# Side-chain swaps in a minibinder against a putative Spirosomataceae nuclease

The target is a putative nuclease of a predicted toxin-antitoxin system from Spirosomataceae. Its modelled binding site combines a helical surface, rich in small and nonpolar residues and edged by aspartates, with strands and loops that carry several basic side chains.

Target sequence: MRILIDMNLSPVWVQYFTENAFVSKHWSEIGKATDPDRVIFEYANQNGFVVFTHDLDFGAILAATNAKAPSVFQIRSQNLLPEAIGPTVLKCLRDYAGFLNSGCLITLFDQKSKIRLLPLN

Starting binder sequence: QLSLREKRELLWEREDQFLDGLIREIREAKRSGEINAEFREELFQRARTFRRLMRREERRIAAQ

Predicted structure:
Amino acid sequence: MRILIDMNLSPVWVQYFTENAFVSKHWSEIGKATDPDRVIFEYANQNGFVVFTHDLDFGAILAATNAKAPSVFQIRSQNLLPEAIGPTVLKCLRDYAGFLNSGCLITLFDQKSKIRLLPLN
Amino acid sequence: QLSLREKRELLWEREDQFLDGLIREIREAKRSGEINAEFREELFQRARTFRRLMRREERRIAAQ
């Protein structure tokens, strides 16, 4: 799987994912900081990325469009840096790789995770 | 009184509940045959409005 990191998460995640055998790009490497979420969403769908983010917007797009892709990995954590939540994120990516490849929305909180299969409706 | 951490967690739960509400509303509209471009645009606007309110609340919490 390939990971597309949203503007609301640090670019340091790119090196962290690379060091842990995941291919990733940060949106700042591809587009503009002001690009609307729909642009990021469509790019991820067309290019086979899982979107990695910490906001609601991609989940709302999935619901409204009833899309089967891209998969979205949403984190909701007090600390969004790899040194804090990185190991938990990696475990989740590995444990749910099959779902992420088939289409899902994962929401990872500090103490729990939630998975919704795509399409959401 | 709620800590900063607890206030953030409540915000995230409200956002998750909002998403579940959108999914439920879309399912009902599909069942009743009311899905169209106007319906979808209204949902996008509601999601943007909700997101804006939550971002404002998150900033208010962080400024304490």

The binder has 64 residues and presents two helices to the target. Each design makes swaps in the parent sequence, meaning the best binder up to that point. All structures and effects on binding are computed estimates, and none has been tested by experiment.

## 1. Leu19Ala

Leu19, in the binder's first helix, rests against target Gly59. In the Leu19Ala variant, predicted recognition of the target is far poorer than in the parent sequence, and the swap is dropped. No reliable bound arrangement emerges. Glycine leaves room on a helix surface for a partner's side chain, and alanine is probably too short to fill it.

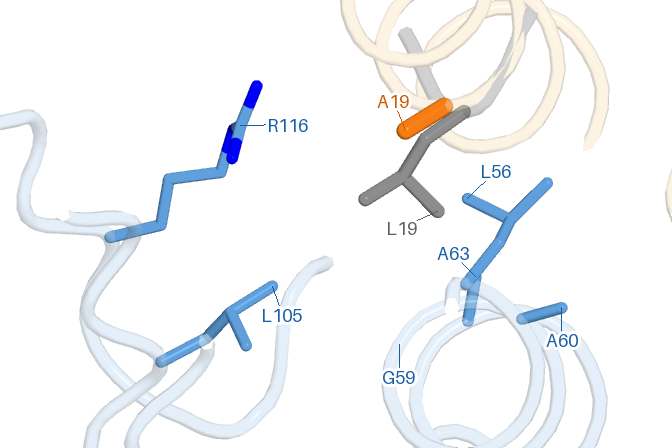
Leu19Ala is shown with the old side chain in gray, the new one in orange and target residues, including Leu56, Gly59 and Ala60, in blue. Each close-up shows one of several predicted models, with close polar atoms joined by dashes; the text follows the consensus of the predictions, so the two can differ.

## 2. Arg8Glu + Glu15Asp

In the first helix, binder Arg8 lies against target Gln78 and hydrogen-bonds to it, while binder Glu15 forms a salt bridge with target Arg76. For the Arg8Glu + Glu15Asp variant, the interface is predicted to bind far worse, so the parent sequence stays. The binder cannot be placed with confidence. Reversing one charge and shortening the reach of another could disrupt both polar contacts, but the separate effects are unknown.

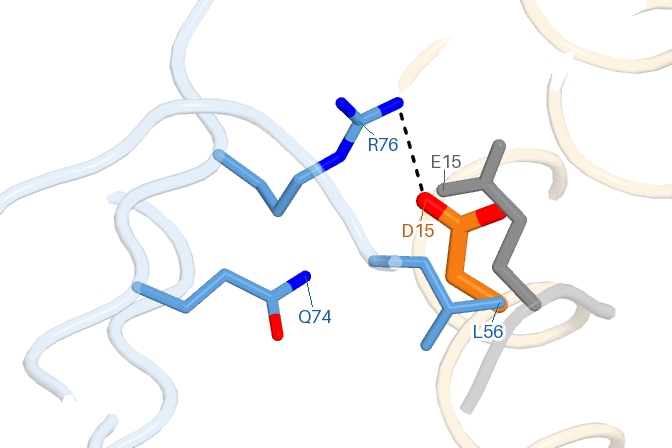
Glu15Asp is shown with target Leu56, Gln74 and Arg76.

## 3. Phe18Val

Phe18, in the binder's first helix, makes a nonpolar contact with target Leu56. With Phe18Val, the modelled complex seems about as tightly bound, and the swap is not kept. Valine has no steady partner. Elsewhere, binder Glu41 and Glu58 gain salt bridges to target Arg38 and Arg76, respectively, while binder Arg55 loses its bridge to target Asp55. The ring may be dispensable here, or these shifts may offset its loss.

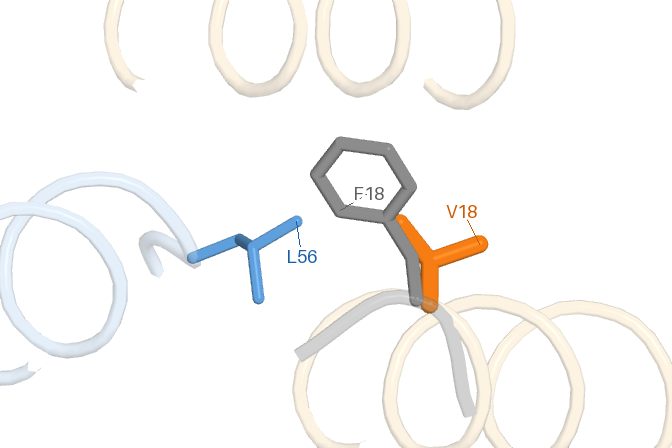
Phe18Val is shown with target Leu56.

## 4. Ile26Val

Ile26, late in the binder's first helix, touches target Ala63 and Asn121. When Ile26Val is introduced into the parent sequence, predicted binding improves greatly, and this design becomes the new parent.

Valine keeps the contact with target Asn121 but no longer reaches Ala63. Binder Glu15 now touches target Leu56 and hydrogen-bonds to target Gln74, and binder Glu41 pairs with target Arg38, while binder Arg27 stops resting against target Asn121. Valine is branched and nonpolar like isoleucine but one carbon smaller, which may let the helices settle more favorably across the site.

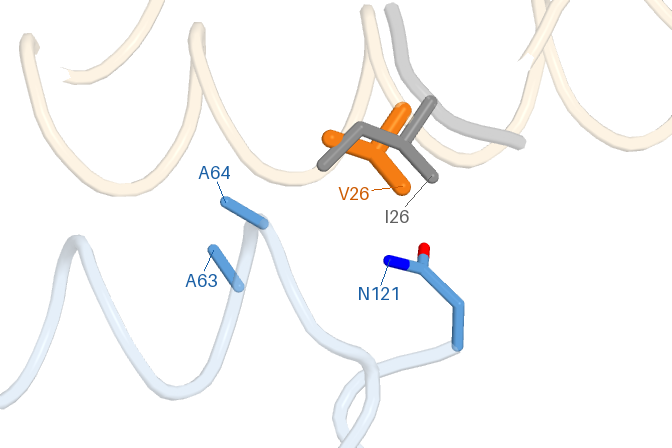
Ile26Val is shown with target Ala63, Ala64 and Asn121.

## 5. Ile35Tyr + Arg51Lys

Ile35, in the loop between the binder's helices, has no steady target contact. Arg51, in its second helix, forms salt bridges with target Asp37, Asp55 and Asp57. Ile35Tyr + Arg51Lys is predicted to render the binder more potent at binding the target, and both swaps are carried forward.

The tyrosine hydrogen-bonds to the backbone of target Ala64 and Thr65, and the lysine retains the bridges to Asp55 and Asp57. Binder Arg27 gains a backbone hydrogen bond with target Asn121, while losses include the bonds from binder Glu15 to target Gln74 and from binder Arg40 to target Ala64. Anchoring the loop is a plausible source of the gain, although neither swap is tested alone.

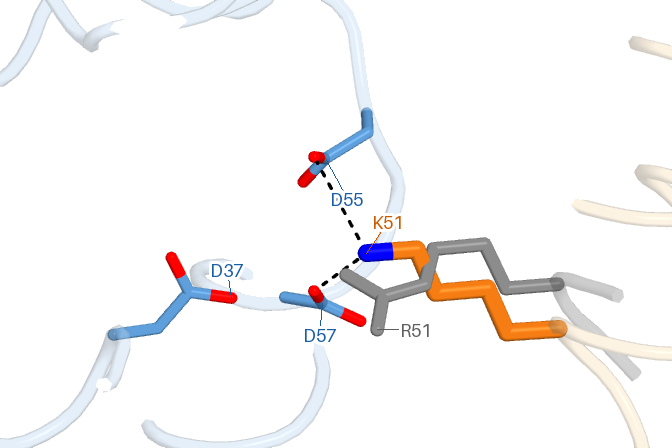
Arg51Lys is shown with target Asp37, Asp55 and Asp57.

## 6. Leu19Ile

Binder Leu19 still lies against target Gly59 in the new parent sequence. The Leu19Ile variant shows essentially unchanged predicted binding and is not adopted. Isoleucine touches both Gly59 and Ala60 of the target. Set beside the alanine result, this suggests that the position needs nonpolar bulk but tolerates different branching.

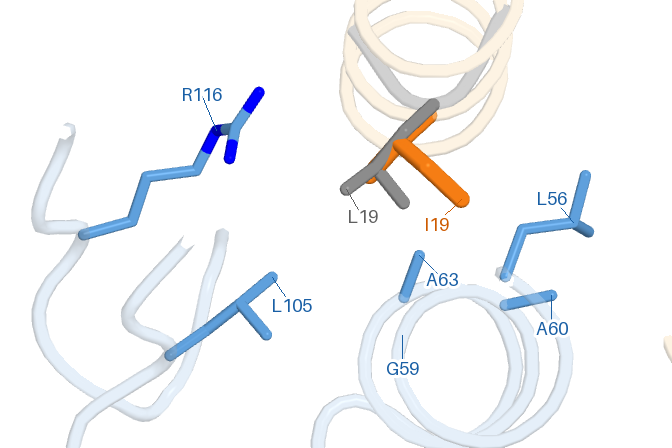
Leu19Ile is shown with target residues including Gly59, Ala60 and Ala63.

## 7. Glu13Gln + Lys30Arg

In the first helix, binder Glu13 forms a salt bridge with target Lys112, and binder Lys30 only grazes target Asn66. In the Glu13Gln + Lys30Arg variant, computed recognition is about equal to that of the parent sequence, which is retained.

Glutamine loses the bridge, and arginine merely brushes target Asn66 and Asn121. The bridge may be worth little, or new links from binder Arg27 to the backbone of target Leu120 and from binder Glu58 to target Arg76 may compensate.

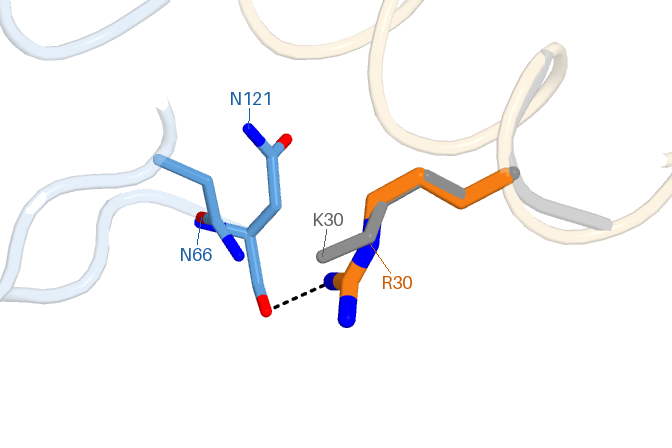
Lys30Arg is shown with target Asn66 and Asn121.

## 8. Leu19Ile + Lys30Arg

Binder Leu19 meets target Gly59, while binder Lys30 is just within reach of target Asn66. For the Leu19Ile + Lys30Arg variant, the interface is expected to bind much as before, and neither swap is kept. Isoleucine again adds target Ala60, and arginine skims target Asn66 and Asn121. Both swaps conserve side-chain character, which probably explains the lack of effect.

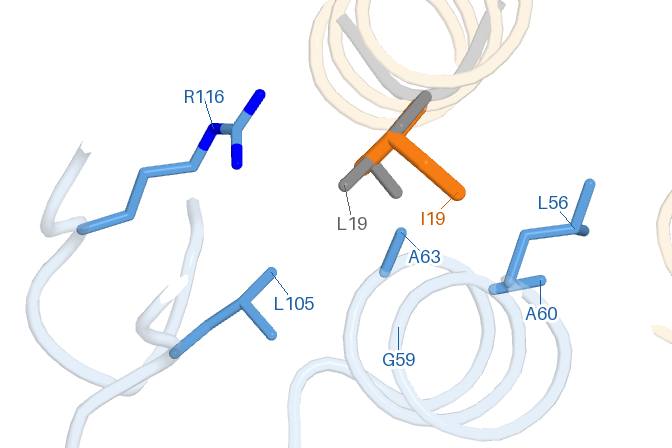
Leu19Ile is shown among target residues including Leu56, Gly59 and Ala60.

## 9. Leu19Ile + Thr49Ser

Binder Leu19 contacts target Gly59, whereas Thr49, in the binder's second helix, has no lasting partner on the target. With Leu19Ile + Thr49Ser, the modelled complex seems about as tightly bound, leaving the parent sequence in place. Isoleucine spans target Gly59 and Ala60, and serine makes no steady contact, so the threonine methyl group appears unimportant to the interface.

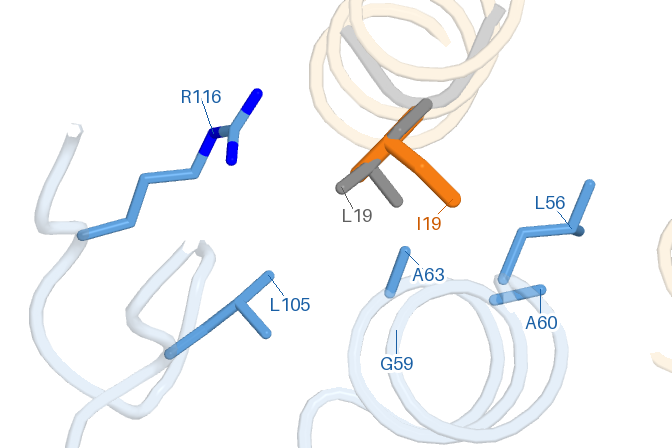
Leu19Ile is shown with target residues including Gly59, Ala60 and Leu105.

## 10. Lys30Arg + Ala47Ile

Binder Lys30 makes marginal contact with target Asn66, as does binder Ala47, in the second helix, with target Ala60. When Lys30Arg + Ala47Ile is introduced, predicted binding holds steady, and the pair is set aside. Both larger side chains sit more fully against those partners. Binder Lys51 gains a salt bridge to target Asp37, but binder Arg40 loses contact with target Ala64, so gains and losses may cancel.

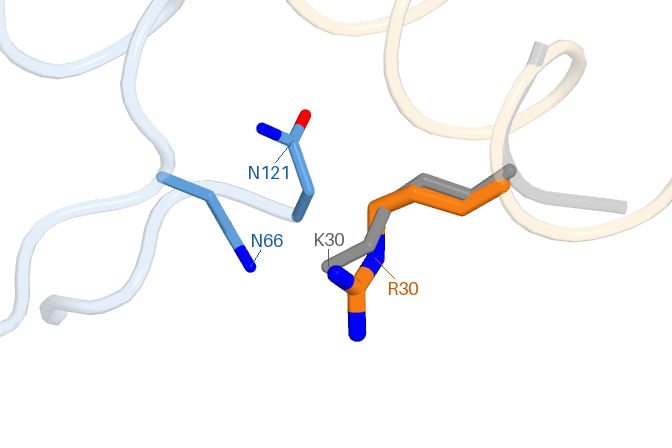
Lys30Arg is shown beside target Asn66 and Asn121.

## 11. Phe18Val + Arg27Val

In the first helix, binder Phe18 leans on target Leu56, and binder Arg27 has a backbone hydrogen bond with target Asn121. Phe18Val + Arg27Val is predicted to render the binder less potent at binding the target and is discarded.

Binder Val18 has no steady contact, and Val27 touches target Asn121 without the hydrogen bond. Binder Tyr35 also loses its bond to target Thr65. These losses may add up despite new contacts elsewhere. Phe18Val alone is neutral in design 3, but that parent sequence differs, so the decline cannot be assigned to Arg27Val.

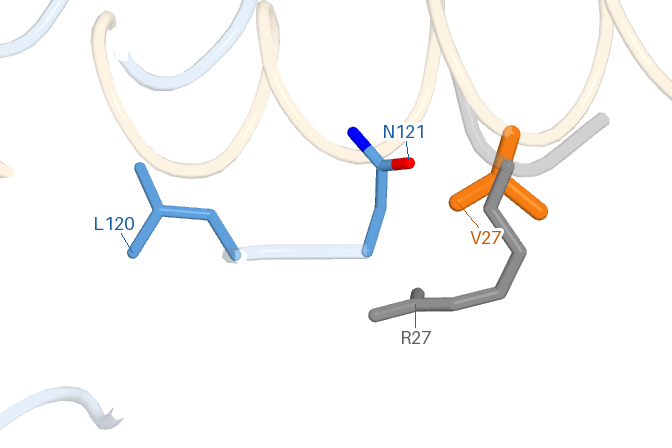
Arg27Val is shown with target Leu120 and Asn121.

## 12. Ala47Ile

Binder Ala47 scarcely reaches target Ala60. The Ala47Ile variant shows about the same predicted binding and is not retained. Isoleucine makes fuller contact with that alanine, while the backbone hydrogen bond between binder Arg27 and target Asn121 disappears. There seems to be room for a larger nonpolar group here, with no net benefit from filling it.

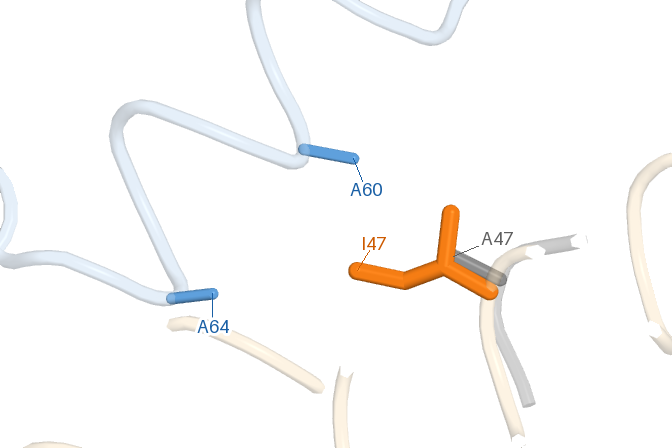
Ala47Ile is shown with target Ala60 and Ala64.

## 13. Gln17Arg

Gln17, in the binder's first helix, makes no persistent contact with the target. In the Gln17Arg variant, predicted recognition roughly equals that of the parent sequence, which stays. Arginine finds no partner either, and its charge probably lies too far from the target to matter.

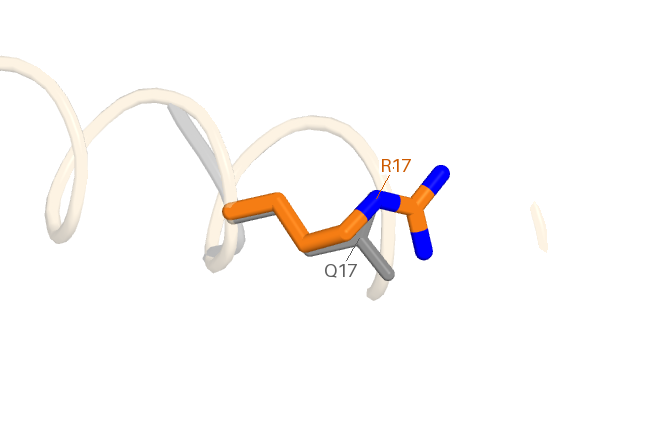
Gln17Arg is shown with no target residue close enough to be drawn.

## 14. Val26Asn + Phe44Trp

Binder Val26 touches target Asn121, and Phe44, in the binder's second helix, nestles among target Arg38, Ile61 and Ala64. For the Val26Asn + Phe44Trp variant, the interface is computed to bind far worse, and both swaps are dropped.

Asparagine keeps the contact with target Asn121 and hydrogen-bonds to the backbone of target Ala63. Tryptophan retains target Ile61 and Ala64 but loses Arg38. Nearby, binder Tyr35 loses its bond to target Thr65, and binder Arg40 leaves target Ala64. Stripping water from a polar amide may cost more than its new bond returns, or the larger ring may fit poorly. This design cannot distinguish the two.

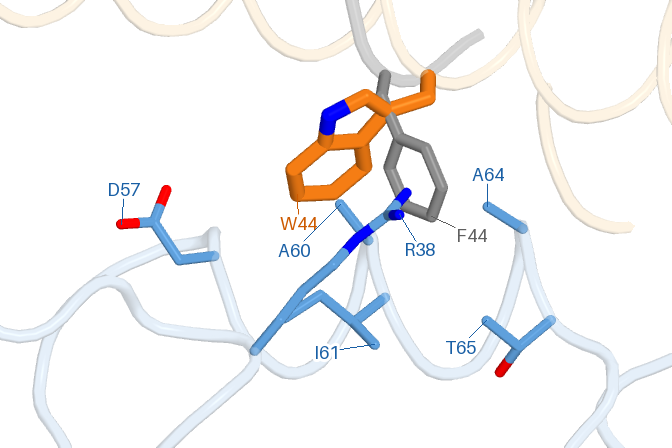
Phe44Trp is shown with target residues including Arg38, Ile61 and Ala64.

## 15. Glu13Gly + Glu42Ala

Binder Glu13 pairs with target Lys112, while Glu42, in the binder's second helix, has no regular target contact. With Glu13Gly + Glu42Ala, the modelled complex seems about as tightly bound, and the parent sequence is unchanged. Neither new residue engages the target, although binder Glu15 regains its bond to target Gln74. Together with design 7, this suggests that the bridge to target Lys112 is dispensable.

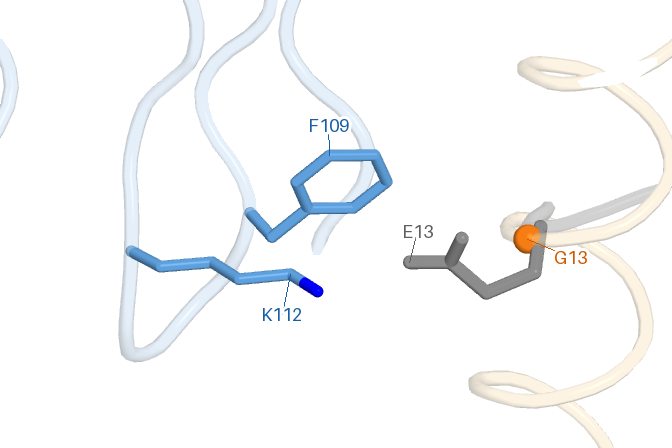
Glu13Gly is shown with target Phe109 and Lys112.

## 16. Arg5Glu + Leu43Ile

Arg5, early in the binder's first helix, lies against target Gln78 and makes a backbone hydrogen bond to it. Binder Leu43, in the second helix, touches target Ala64. When Arg5Glu + Leu43Ile is introduced, predicted binding holds steady, and the swaps are not kept. Both new residues preserve these contacts, probably because a backbone bond does not need a particular side-chain charge and isoleucine offers a surface much like leucine's.

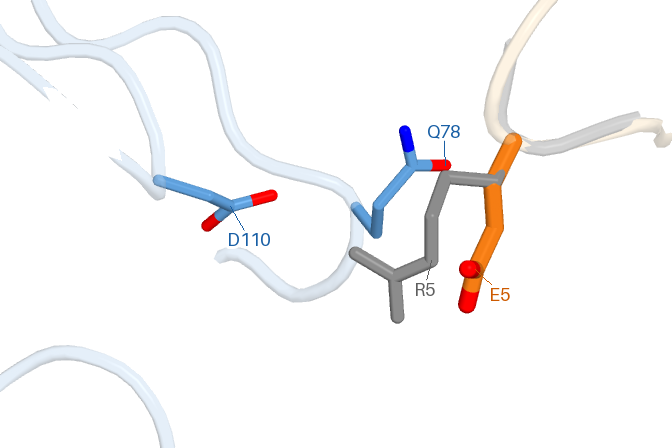
Arg5Glu is shown with target Gln78 and Asp110.

## 17. Arg8His + Arg27Thr

Binder Arg8 touches and hydrogen-bonds to target Gln78, and binder Arg27 has its backbone bond with target Asn121. Arg8His + Arg27Thr is predicted to leave the binder neither more nor less potent at binding and is not adopted.

Histidine preserves both interactions with target Gln78, although binder Arg5 loses hold of that residue. Threonine only grazes target Asn121, which binder Ile23 now contacts. Histidine appears able to take over arginine's hydrogen-bonding role, and arginine does not seem essential at position 27.

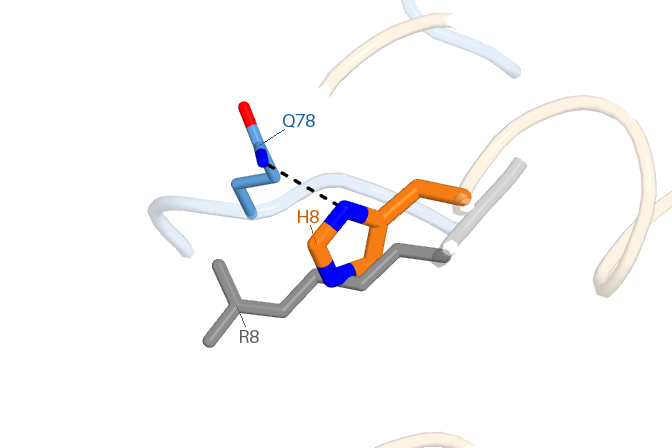
Arg8His is shown with target Gln78.

## What the target wants from a binder

The best binder overall is design 5, which carries Ile26Val + Ile35Tyr + Arg51Lys. It is predicted to bind far better than the starting sequence, and its interface is modelled with confidence.

Final binder sequence: QLSLREKRELLWEREDQFLDGLIREVREAKRSGEYNAEFREELFQRARTFKRLMRREERRIAAQ

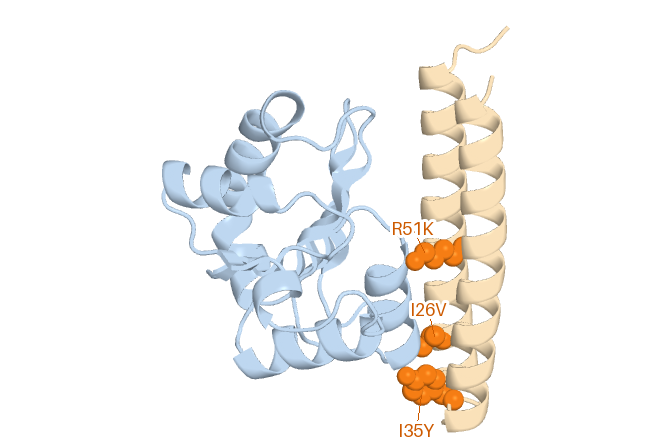
The whole final complex is shown with the target in pale blue, the binder in pale orange and the side chains that differ from the start as orange spheres.

The predictions favor well-sized nonpolar side chains along the target helix from Leu56 to Thr65. The clearest preferences are leucine or isoleucine at binder position 19, over target Gly59, and valine at position 26, beside target Asn121. Binder Phe18, Leu22, Leu43, Phe44 and Phe50 complete this surface. At its edges, binder Tyr35 and Lys51 are favored as a pair, the first bonding to the target backbone and the second meeting target Asp55 and Asp57.

On the basic side of the site, binder Glu15 pairs with target Arg76, and binder Asp16 and Asp20 with target Lys114 and Arg116. Binder Trp12 covers target Arg76 to Gln78 and Phe109, while arginine or histidine at binder position 8 bonds to target Gln78. Positions 12, 16 and 20 are never varied, so their importance is inferred from contacts alone. Swaps at binder positions 5, 13, 17, 30, 42, 43, 47 and 49 occur in designs with little predicted change, even when contacts are added.

The predictions argue against shrinking binder position 19 to alanine. They also disfavor Arg8Glu + Glu15Asp, Val26Asn + Phe44Trp and, less strongly, Phe18Val + Arg27Val, with each warning applying to the pair. Overall, they favor a binder that covers the target's small helical residues with closely fitted nonpolar groups and keeps complementary charges within reach on either side.